# Nanobody substitutions against Stage V sporulation protein S

The target is Stage V sporulation protein S: MEVLKVSARSRSTAVAGAIAGVIREGNVAEVQAIGAGAVNQAVKAVAIARTYLEEDGIDIVCIPSFVEIDIDGQERTAVKLTVRRAS

The starting nanobody, numbered sequentially along its chain: QVQLQESGGGLVMTGGSLRLSCAVSGRIDDNYVMAWFRQAPGKEREFVSGMLFAFDFTYSADSVKDRFTISRDKTKNTVYLQMNSLKPEDTAVYYCAAVEIGPRSYRITLRDYKYWGQGTQVTVSS

A model of the two together, with the target as the first chain:
């Protein structure tokens, strides 16, 4: 499993390339984001990676979940997108 | 090995401003958290402001969040704390701290920070 941390300033195409690379290697990509802007970039990146991987004949699924973060007494909810081959 | 050196402390009047710097020597990548803590005489060390590098995400204690801003200059390998509207209760030794976190580490407390600077004194007078 490869963890990809995304910010609101991340380029969605660069993140998509990283996701596609992980999937092509037969691994699972775990995309993590804090805040609405970062989540937006993460979801866009998955959508773009899907188009890259279709060219390789690879189908994927994306499973969103929450992760609770407790850092220095600050509680925040992050979004985790688990991306893997469909079969 | 990471080493941290604070600078920028001093004496300032109530309502004034200071900018603290934390110079980092050694290798720091996106898996690091850096934070500022402070300790007043007779009190426990308390969290002030922090940054999760990989997420480009900053967070601050409620008591300072509208007055203090943490920032980073990657090219200078330096983290800053801009302190505005200073009050006498902000008087303390300010420490810069760092820790490398694992890909799935979601809980960090004071005791998890591995690297600490020597501290810089901030004194706010009436």
């Amino acid at each position: 499993m490869e963890v990809l941390k995304v910010s609101a300033r991340s380029r969605s195409t660069a993140v998509a390339g990283a996701i596609a690379g992980v999937i092509r290697e037969g691994n699972v990509a775990e995309v993590q984001a804090i805040g609405a802007g970062a989540v937006n970039q993460a979801v866009k990146a998955v959508a773009i990676a899907r188009t890259y991987l279709e060219e390789d004949g690879i189908d994927i699924v994306c499973i969103p979940s929450f992760v609770e973060i407790d850092i220095d007494g600050q509680e925040r909810t992050a979004v985790k997108l688990t991306v893997r081959r469909a079969s | 090995q990471v080493q941290l050196q604070e600078s920028g402390g001093g004496l300032v009047m109530t309502g004034g401003s200071l900018r603290l710097s934390c110079a980092v020597s050694g290798r720091i990548d996106d898996n690091y958290v850096m934070a500022w803590f402070r300790q007043a005489p007779g009190k426990e060390r308390e969290f002030v402001s922090g940054m999760l590098f990989a997420f480009d995400f900053t967070y601050s204690a409620d008591s300072v969040k509208d007055r203090f801003t943490i920032s980073r200059d990657k090219t200078k390998n330096t983290v800053y704390l801009q302190m505005n509207s200073l009050k006498p209760e902000d008087t303390a030794v300010y420490y810069c701290a760092a820790v490398e976190i694992g890909p799935r580490s979601y809980r960090i407390t004071l005791r998890d920070y591995k690297y600490w600077g020597q501290g810089t004194q901030v004194t706010v007078s009436s």

All structures and binding effects here are computer predictions, not measurements.

## Y59N/L110M

Problem: What happens with Y59N in CDR2 and L110M in CDR3?

Solution: The variant is a far poorer predicted binder and cannot be placed reliably on the target. In the parent sequence, Tyr59 lies against target Ile71, Asp72 and Gln74 and hydrogen-bonds to Asp72, while Leu110 only grazes Asp72. Small, polar asparagine probably cannot replace the ring.

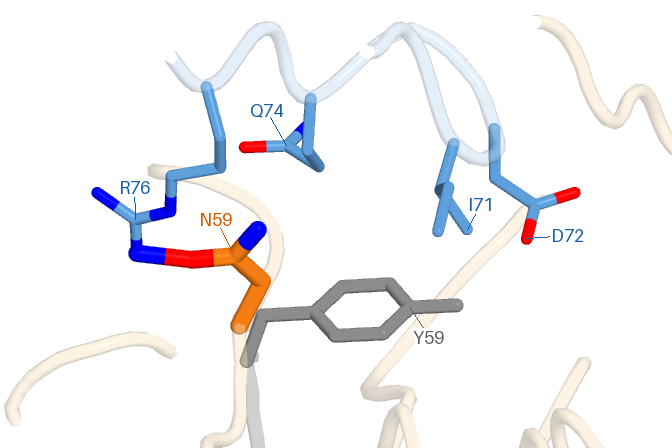
Y59N near target Ile71, Asp72, Gln74 and Arg76, with the old side chain gray, the new one orange and target residues blue. Here and below, any dashes link polar atoms that lie close in one sampled model; the text counts only contacts that most of the models share.

## R104H/R107K

Problem: How does CDR3 respond to R104H/R107K?

Solution: Predicted binding is about unchanged, so the parent sequence stays. Arg104 and Arg107 form salt bridges with target Glu30 and Asp70, respectively, whereas histidine and lysine make only glancing contacts. Neither bridge appears essential.

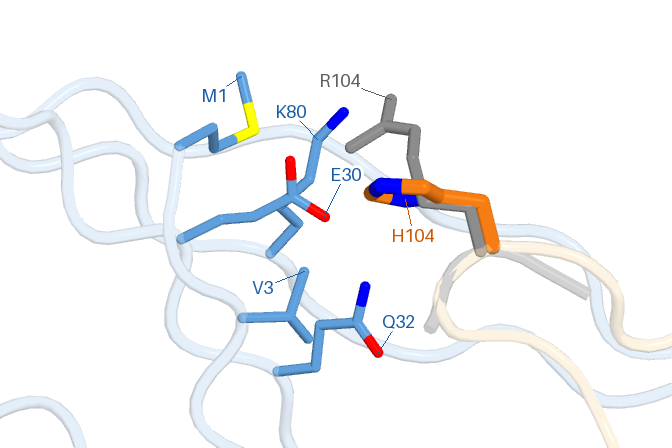
R104H near target Met1, Val3, Glu30 and Gln32.

## F55K/Y59H/R107Y/L110R

Problem: What if F55K/Y59H in CDR2 joins R107Y/L110R in CDR3?

Solution: The result is a much poorer predicted binder, with no dependable binding geometry. Phe55 normally rests on target Lys5, Gln32, Ala33 and Ile34. Lysine would put positive charge beside that target lysine, while histidine offers target Ile71 a smaller, more polar ring. Either could contribute.

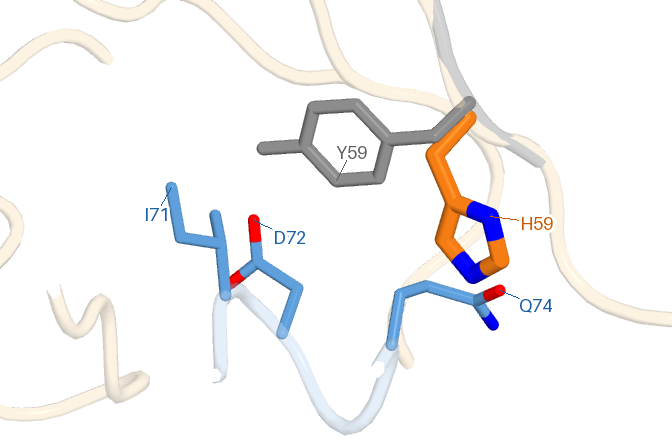
Y59H, overlaid on the earlier design's pose, near target Ile71, Asp72 and Gln74.

## A35N/F55S/Y106I/R107K

Problem: How does A35N/F55S/Y106I/R107K, spanning all three CDRs, fare?

Solution: This variant is a far poorer predicted binder, and its placement is uncertain. The parent's Tyr106 hydrogen-bonds to target Gln32, contacts Val67 and Ile69, and pairs its backbone with Asp70. Losing this ring together with Phe55 plausibly removes too much packing surface.

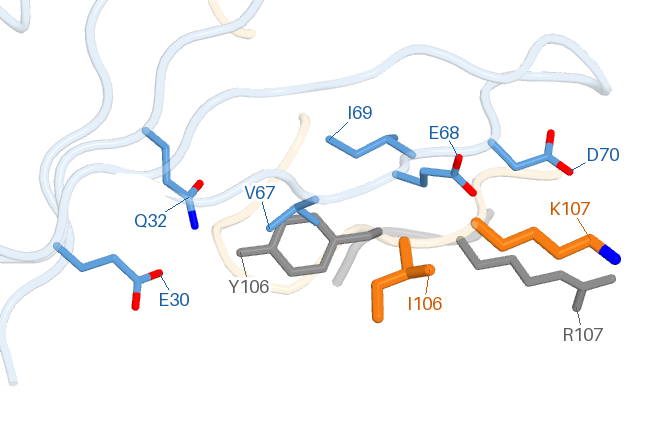
Y106I and R107K near target Gln32, Val67, Ile69 and Asp70.

## F55Y/D56E/F57D/S105T

Problem: What follows from F55Y/D56E/F57D in CDR2 with S105T in CDR3?

Solution: The variant is a better predicted binder and becomes the parent sequence. Tyr55 keeps the phenylalanine's contacts, reaches target Ile69 and hydrogen-bonds to target Gln32. The longer Glu56 settles against target Ser7 and Arg9, forming a salt bridge with the latter. Asp57 still touches target Ile34 and now bridges to Arg76. Thr105, like serine, makes no lasting contact. Charge complementarity and the new hydrogen bond may both help, though no substitution is tested alone.

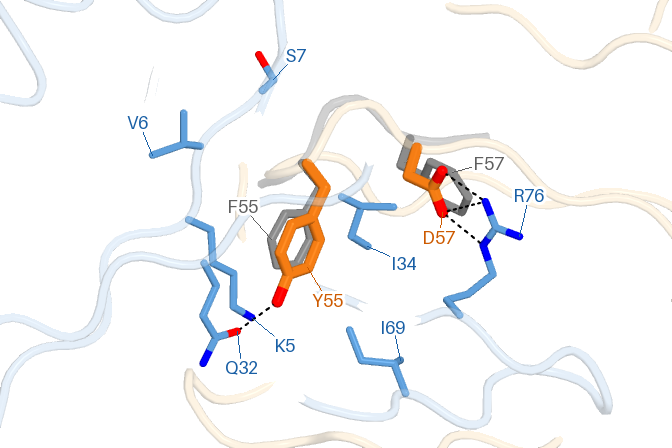
F55Y and F57D near target Lys5, Gln32, Ile34, Ile69 and Arg76.

## R104A/Y106F

Problem: What does trimming two CDR3 side chains with R104A/Y106F do?

Solution: It gives a much poorer predicted binder. Ala104 loses the arginine's contacts with target Val3 and Glu30. Phe106 keeps the backbone pairing with target Asp70 but loses the Gln32 hydrogen bond and the Ile69 contact. Since the variant with His104 held up, the missing hydroxyl is a reasonable suspect, although alanine's small size may also matter.

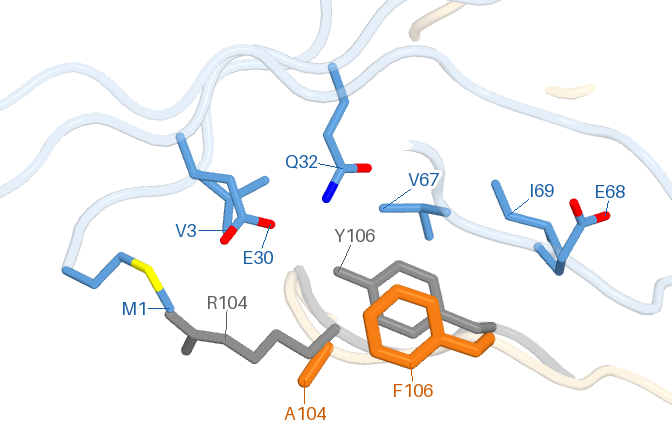
Y106F and R104A near target Val3, Glu30, Gln32, Val67 and Ile69.

## A54P/Y55K

Problem: How does A54P/Y55K affect CDR2?

Solution: A far poorer predicted binder results, with no trustworthy fit. Ala54 and Tyr55 both lean on target Lys5. Proline may distort the loop, and lysine again swaps a broad ring for a potentially repulsive charge.

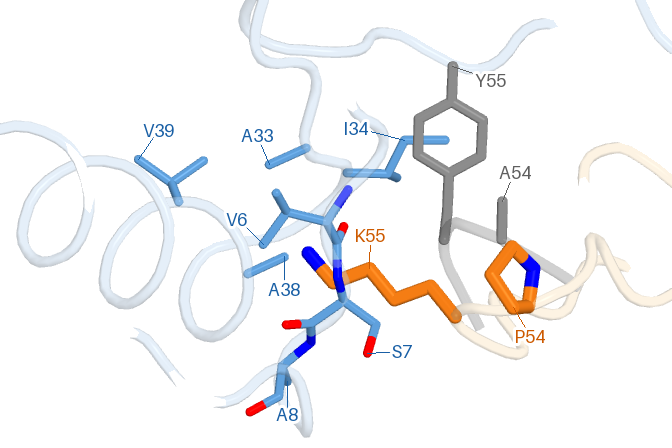
Y55K and A54P, overlaid on the earlier design's pose, near target Val6, Ser7, Ala33 and Ile34.

## V33I/G102R/R104K/R107N

Problem: What comes of V33I in CDR1 with G102R/R104K/R107N in CDR3?

Solution: The variant is a much poorer predicted binder whose position is unresolved. Val33 touches target Ile71, and Gly102 skims target Lys5. Larger side chains could crowd both spots, with arginine also bringing like charges together. The parent's bridges to target Glu30 and Asp70 are at stake too.

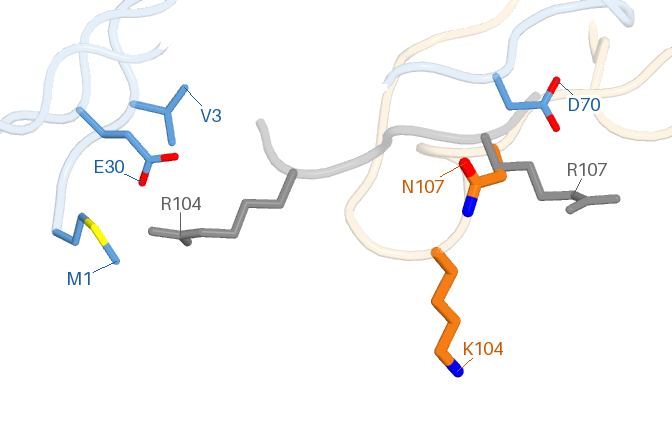
R104K and R107N, overlaid on the earlier design's pose, near target Val3, Glu30 and Asp70.

## Y55L/E56Y/D57R/R104Y

Problem: What about Y55L/E56Y/D57R in CDR2, alongside R104Y in CDR3?

Solution: This is a far poorer predicted binder, and no convincing complex emerges. It removes the Tyr55 ring and the acids that pair with target Arg9 and Arg76. Arg57 would also face target Arg76, so electrostatic repulsion is a likely contributor.

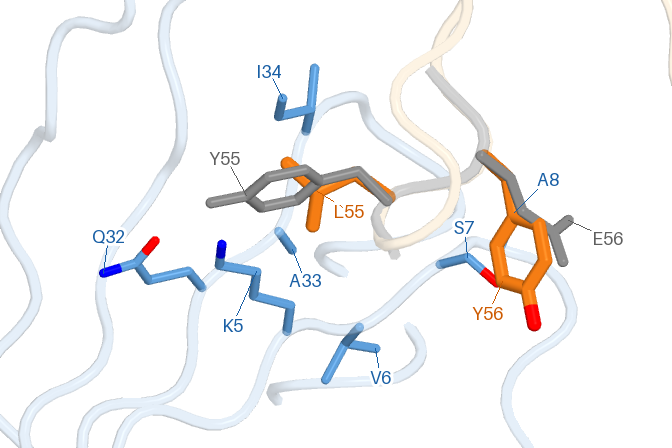
Y55L and E56Y, overlaid on the earlier design's pose, near target Lys5, Ser7, Gln32 and Ile34.

## V33A/R107K

Problem: What is the effect of V33A in CDR1 with R107K in CDR3?

Solution: The pair makes a better predicted binder and is carried forward. Ala33 only brushes target Ile71, and Lys107 rests against target Asp70 without the arginine's salt bridge. Tyr59 also lets go of target Asp72, and Arg104 loosens from target Val3. These reduced contacts do not explain the gain.

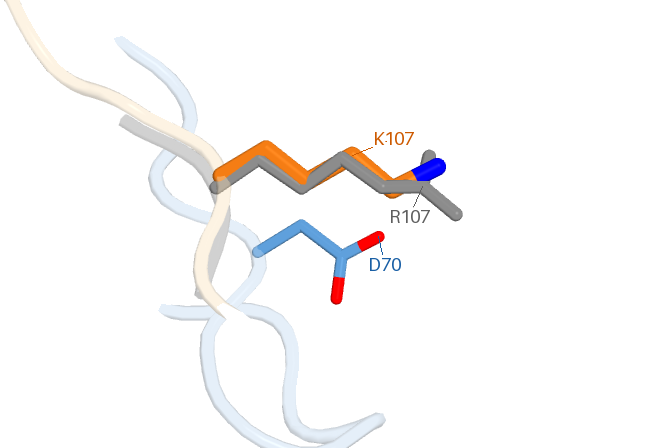
R107K beside target Asp70.

## Y55V/D57E/T58V/Y106M

Problem: How does Y55V/D57E/T58V in CDR2 combine with Y106M in CDR3?

Solution: The combination is a much poorer predicted binder, lacking a reliable orientation. Glu57 preserves the charge facing target Arg76, and Thr58 hardly touches that residue. The likelier cause is losing Tyr55 and Tyr106, which both hydrogen-bond to target Gln32 and cover the hydrophobic surface around Ile69.

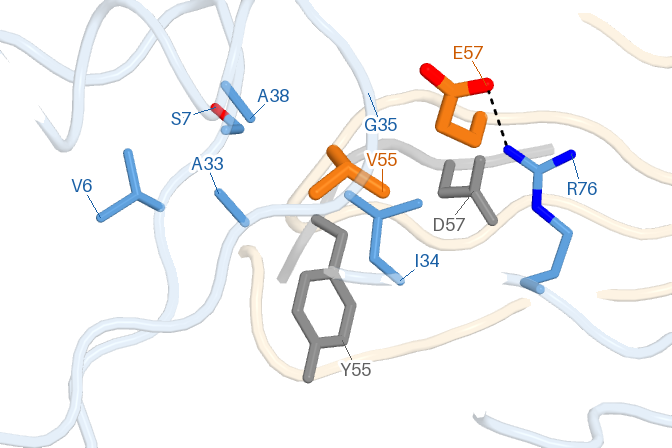
Y55V and D57E near target Ala33, Ile34 and Arg76.

## L52E/Y59Q

Problem: What happens when L52E/Y59Q makes CDR2 more polar?

Solution: The variant is a far poorer predicted binder and cannot be positioned with confidence. Leu52 and Tyr59 both cover target Ile71. Glutamate and glutamine would probably shed water there without finding compensating hydrogen bonds.

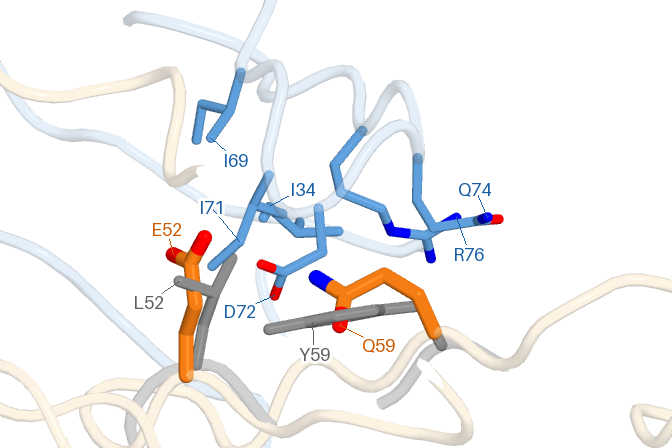
Y59Q and L52E, overlaid on the earlier design's pose, near target Ile71, Gln74 and Arg76.

## D57Y/T58F/R104Q/L110M

Problem: What does D57Y/T58F in CDR2 do with R104Q/L110M in CDR3?

Solution: It yields a poorer predicted binder. Tyr57 touches target Ile34 and Arg76 but cannot form the aspartate's salt bridge, which may account for the decline. Phe58 finds no steady partner, and positions 104 and 110 remain marginal. Tyr55 also loses target Ile69, while Tyr59 shifts from target Arg76 back to Asp72.

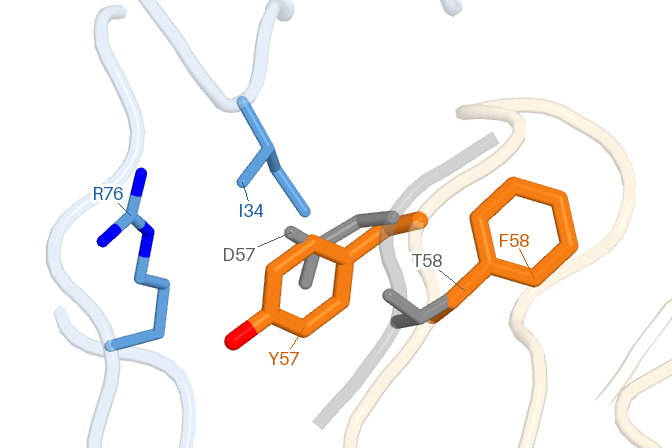
D57Y and T58F near target Ile34 and Arg76.

## Y59F/Y113W

Problem: What follows from exchanging aromatics with Y59F in CDR2 and Y113W in CDR3?

Solution: A better predicted binder emerges and becomes the parent sequence. Phe59 retains the contacts with target Ile71, Gln74 and Arg76, suggesting that the hydroxyl is dispensable. Trp113 keeps a hydrogen bond to target Asp72, and its larger ring reaches Ile71. Framework Phe37 and the Leu110 backbone now engage target Asp72 too. Closer enclosure of this target segment may explain the gain.

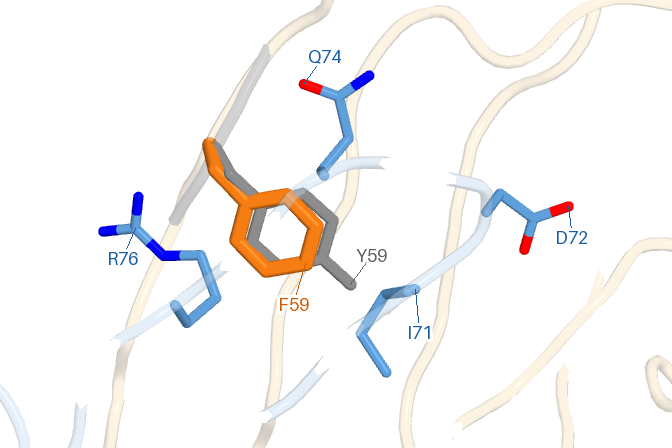
Y59F near target Ile71, Asp72, Gln74 and Arg76.

## Y55F/E56D

Problem: What if Y55F/E56D restores two original CDR2 residues?

Solution: The variant is a comparable predicted binder, and the parent sequence is kept. Phe55 retains the packing without the hydrogen bond to target Gln32. Asp56 packs less but still bridges to target Arg9, and Tyr106 gains a hydrogen bond to target Glu30. Ring and charge seem to matter more than hydroxyl or length here.

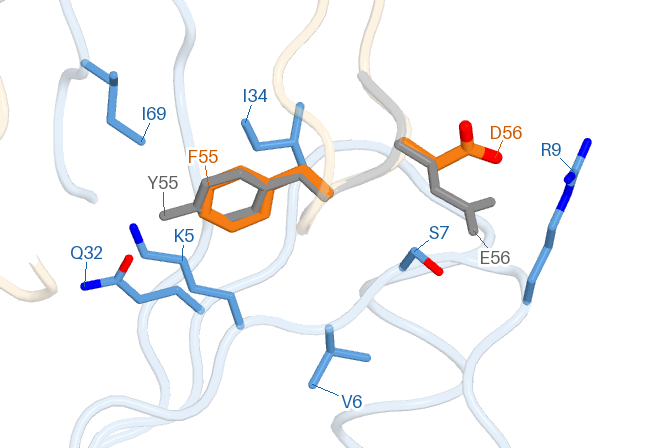
Y55F and E56D near target Lys5, Ser7, Arg9, Gln32 and Ile34.

## A54V/D57I/P103V/K107P

Problem: How does A54V/D57I in CDR2 fare with P103V/K107P in CDR3?

Solution: It is a much poorer predicted binder, with no well-defined complex. Ile57 cannot bridge to target Arg76, and Val54 may crowd target Lys5. Removing Pro103 from target Val3 and inserting proline between Tyr106 and Ile108 could also disturb CDR3's backbone pairing with the target.

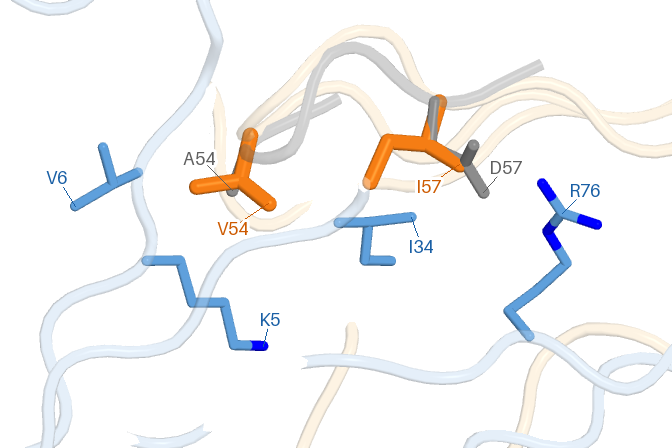
D57I and A54V, overlaid on the earlier design's pose, near target Lys5, Ile34 and Arg76.

## L110K/W113I

Problem: What does L110K/W113I do in CDR3?

Solution: The variant is a poorer predicted binder. Lys110 touches target Asp72 but forms no salt bridge, and the backbone hydrogen bond disappears. Ile113 loses the tryptophan's hold on target Ile71 and Asp72, while Leu52 and framework Phe47 also slip from these residues. Isoleucine's shorter, nonpolar side chain probably contributes.

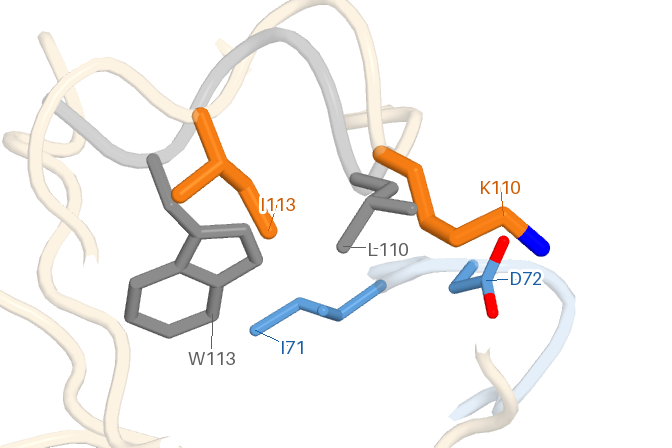
W113I and L110K near target Ile71 and Asp72.

## R104V/I108R

Problem: How does CDR3 respond to R104V/I108R?

Solution: The outcome is a far poorer predicted binder. The parent's Ile108 lies against target Ile71 and pairs its backbone with Asp70 and Asp72. Arg108 pairs with target Glu68 and Asp70 instead, and position 104 moves from target Met1 to Gln32, Val67 and Ile69. Tyr106 loses its bond to target Gln32. CDR3 appears to slide along the target strand, perhaps because arginine suits the hydrophobic site poorly.

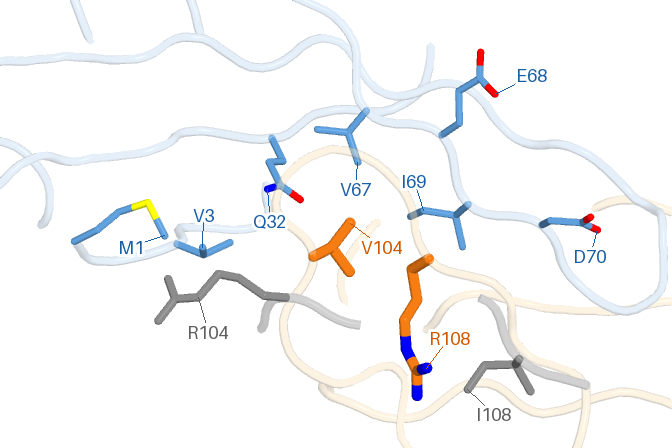
R104V and I108R near target Gln32, Val67, Glu68, Ile69 and Asp70.

## The resulting design

The best design carries V33A/F55Y/D56E/F57D/Y59F/S105T/R107K/Y113W. It is a far better predicted binder than the starting nanobody, with a confidently modelled interface.

Its sequence: QVQLQESGGGLVMTGGSLRLSCAVSGRIDDNYAMAWFRQAPGKEREFVSGMLFAYEDTFSADSVKDRFTISRDKTKNTVYLQMNSLKPEDTAVYYCAAVEIGPRTYKITLRDWKYWGQGTQVTVSS

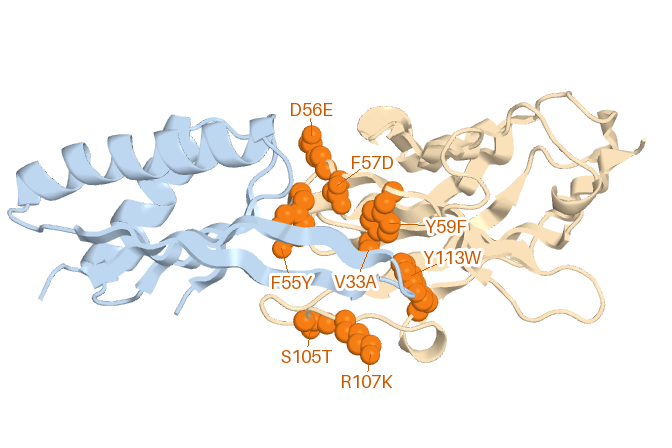
The final complex, with the target pale blue, the binder pale orange and side chains that differ from the start as orange spheres.

## What this target wants

The predictions favor a CDR3 that pairs with the target backbone at Asp70 and Asp72 through binder Tyr106 and Ile108, with the tyrosine hydroxyl reaching target Gln32. Hydrophobic binder residues Leu52, Phe59, Ile108 and Trp113 cover target Ile71, and the tryptophan also hydrogen-bonds to target Asp72.

In CDR2, they favor tyrosine or phenylalanine at position 55, against target Lys5, Gln32 and Ile34, and acids at 56 and 57, facing target Arg9 and Arg76. Salt bridges from binder positions 104 and 107 appear optional.

Because substitutions come in groups, individual effects remain inferences. Still, the predictions argue against replacing the rings at binder positions 55, 59, 106 and 113 with nonaromatic side chains, putting polar or charged groups against target Ile71, or bringing positive charge near target Lys5 and Arg76.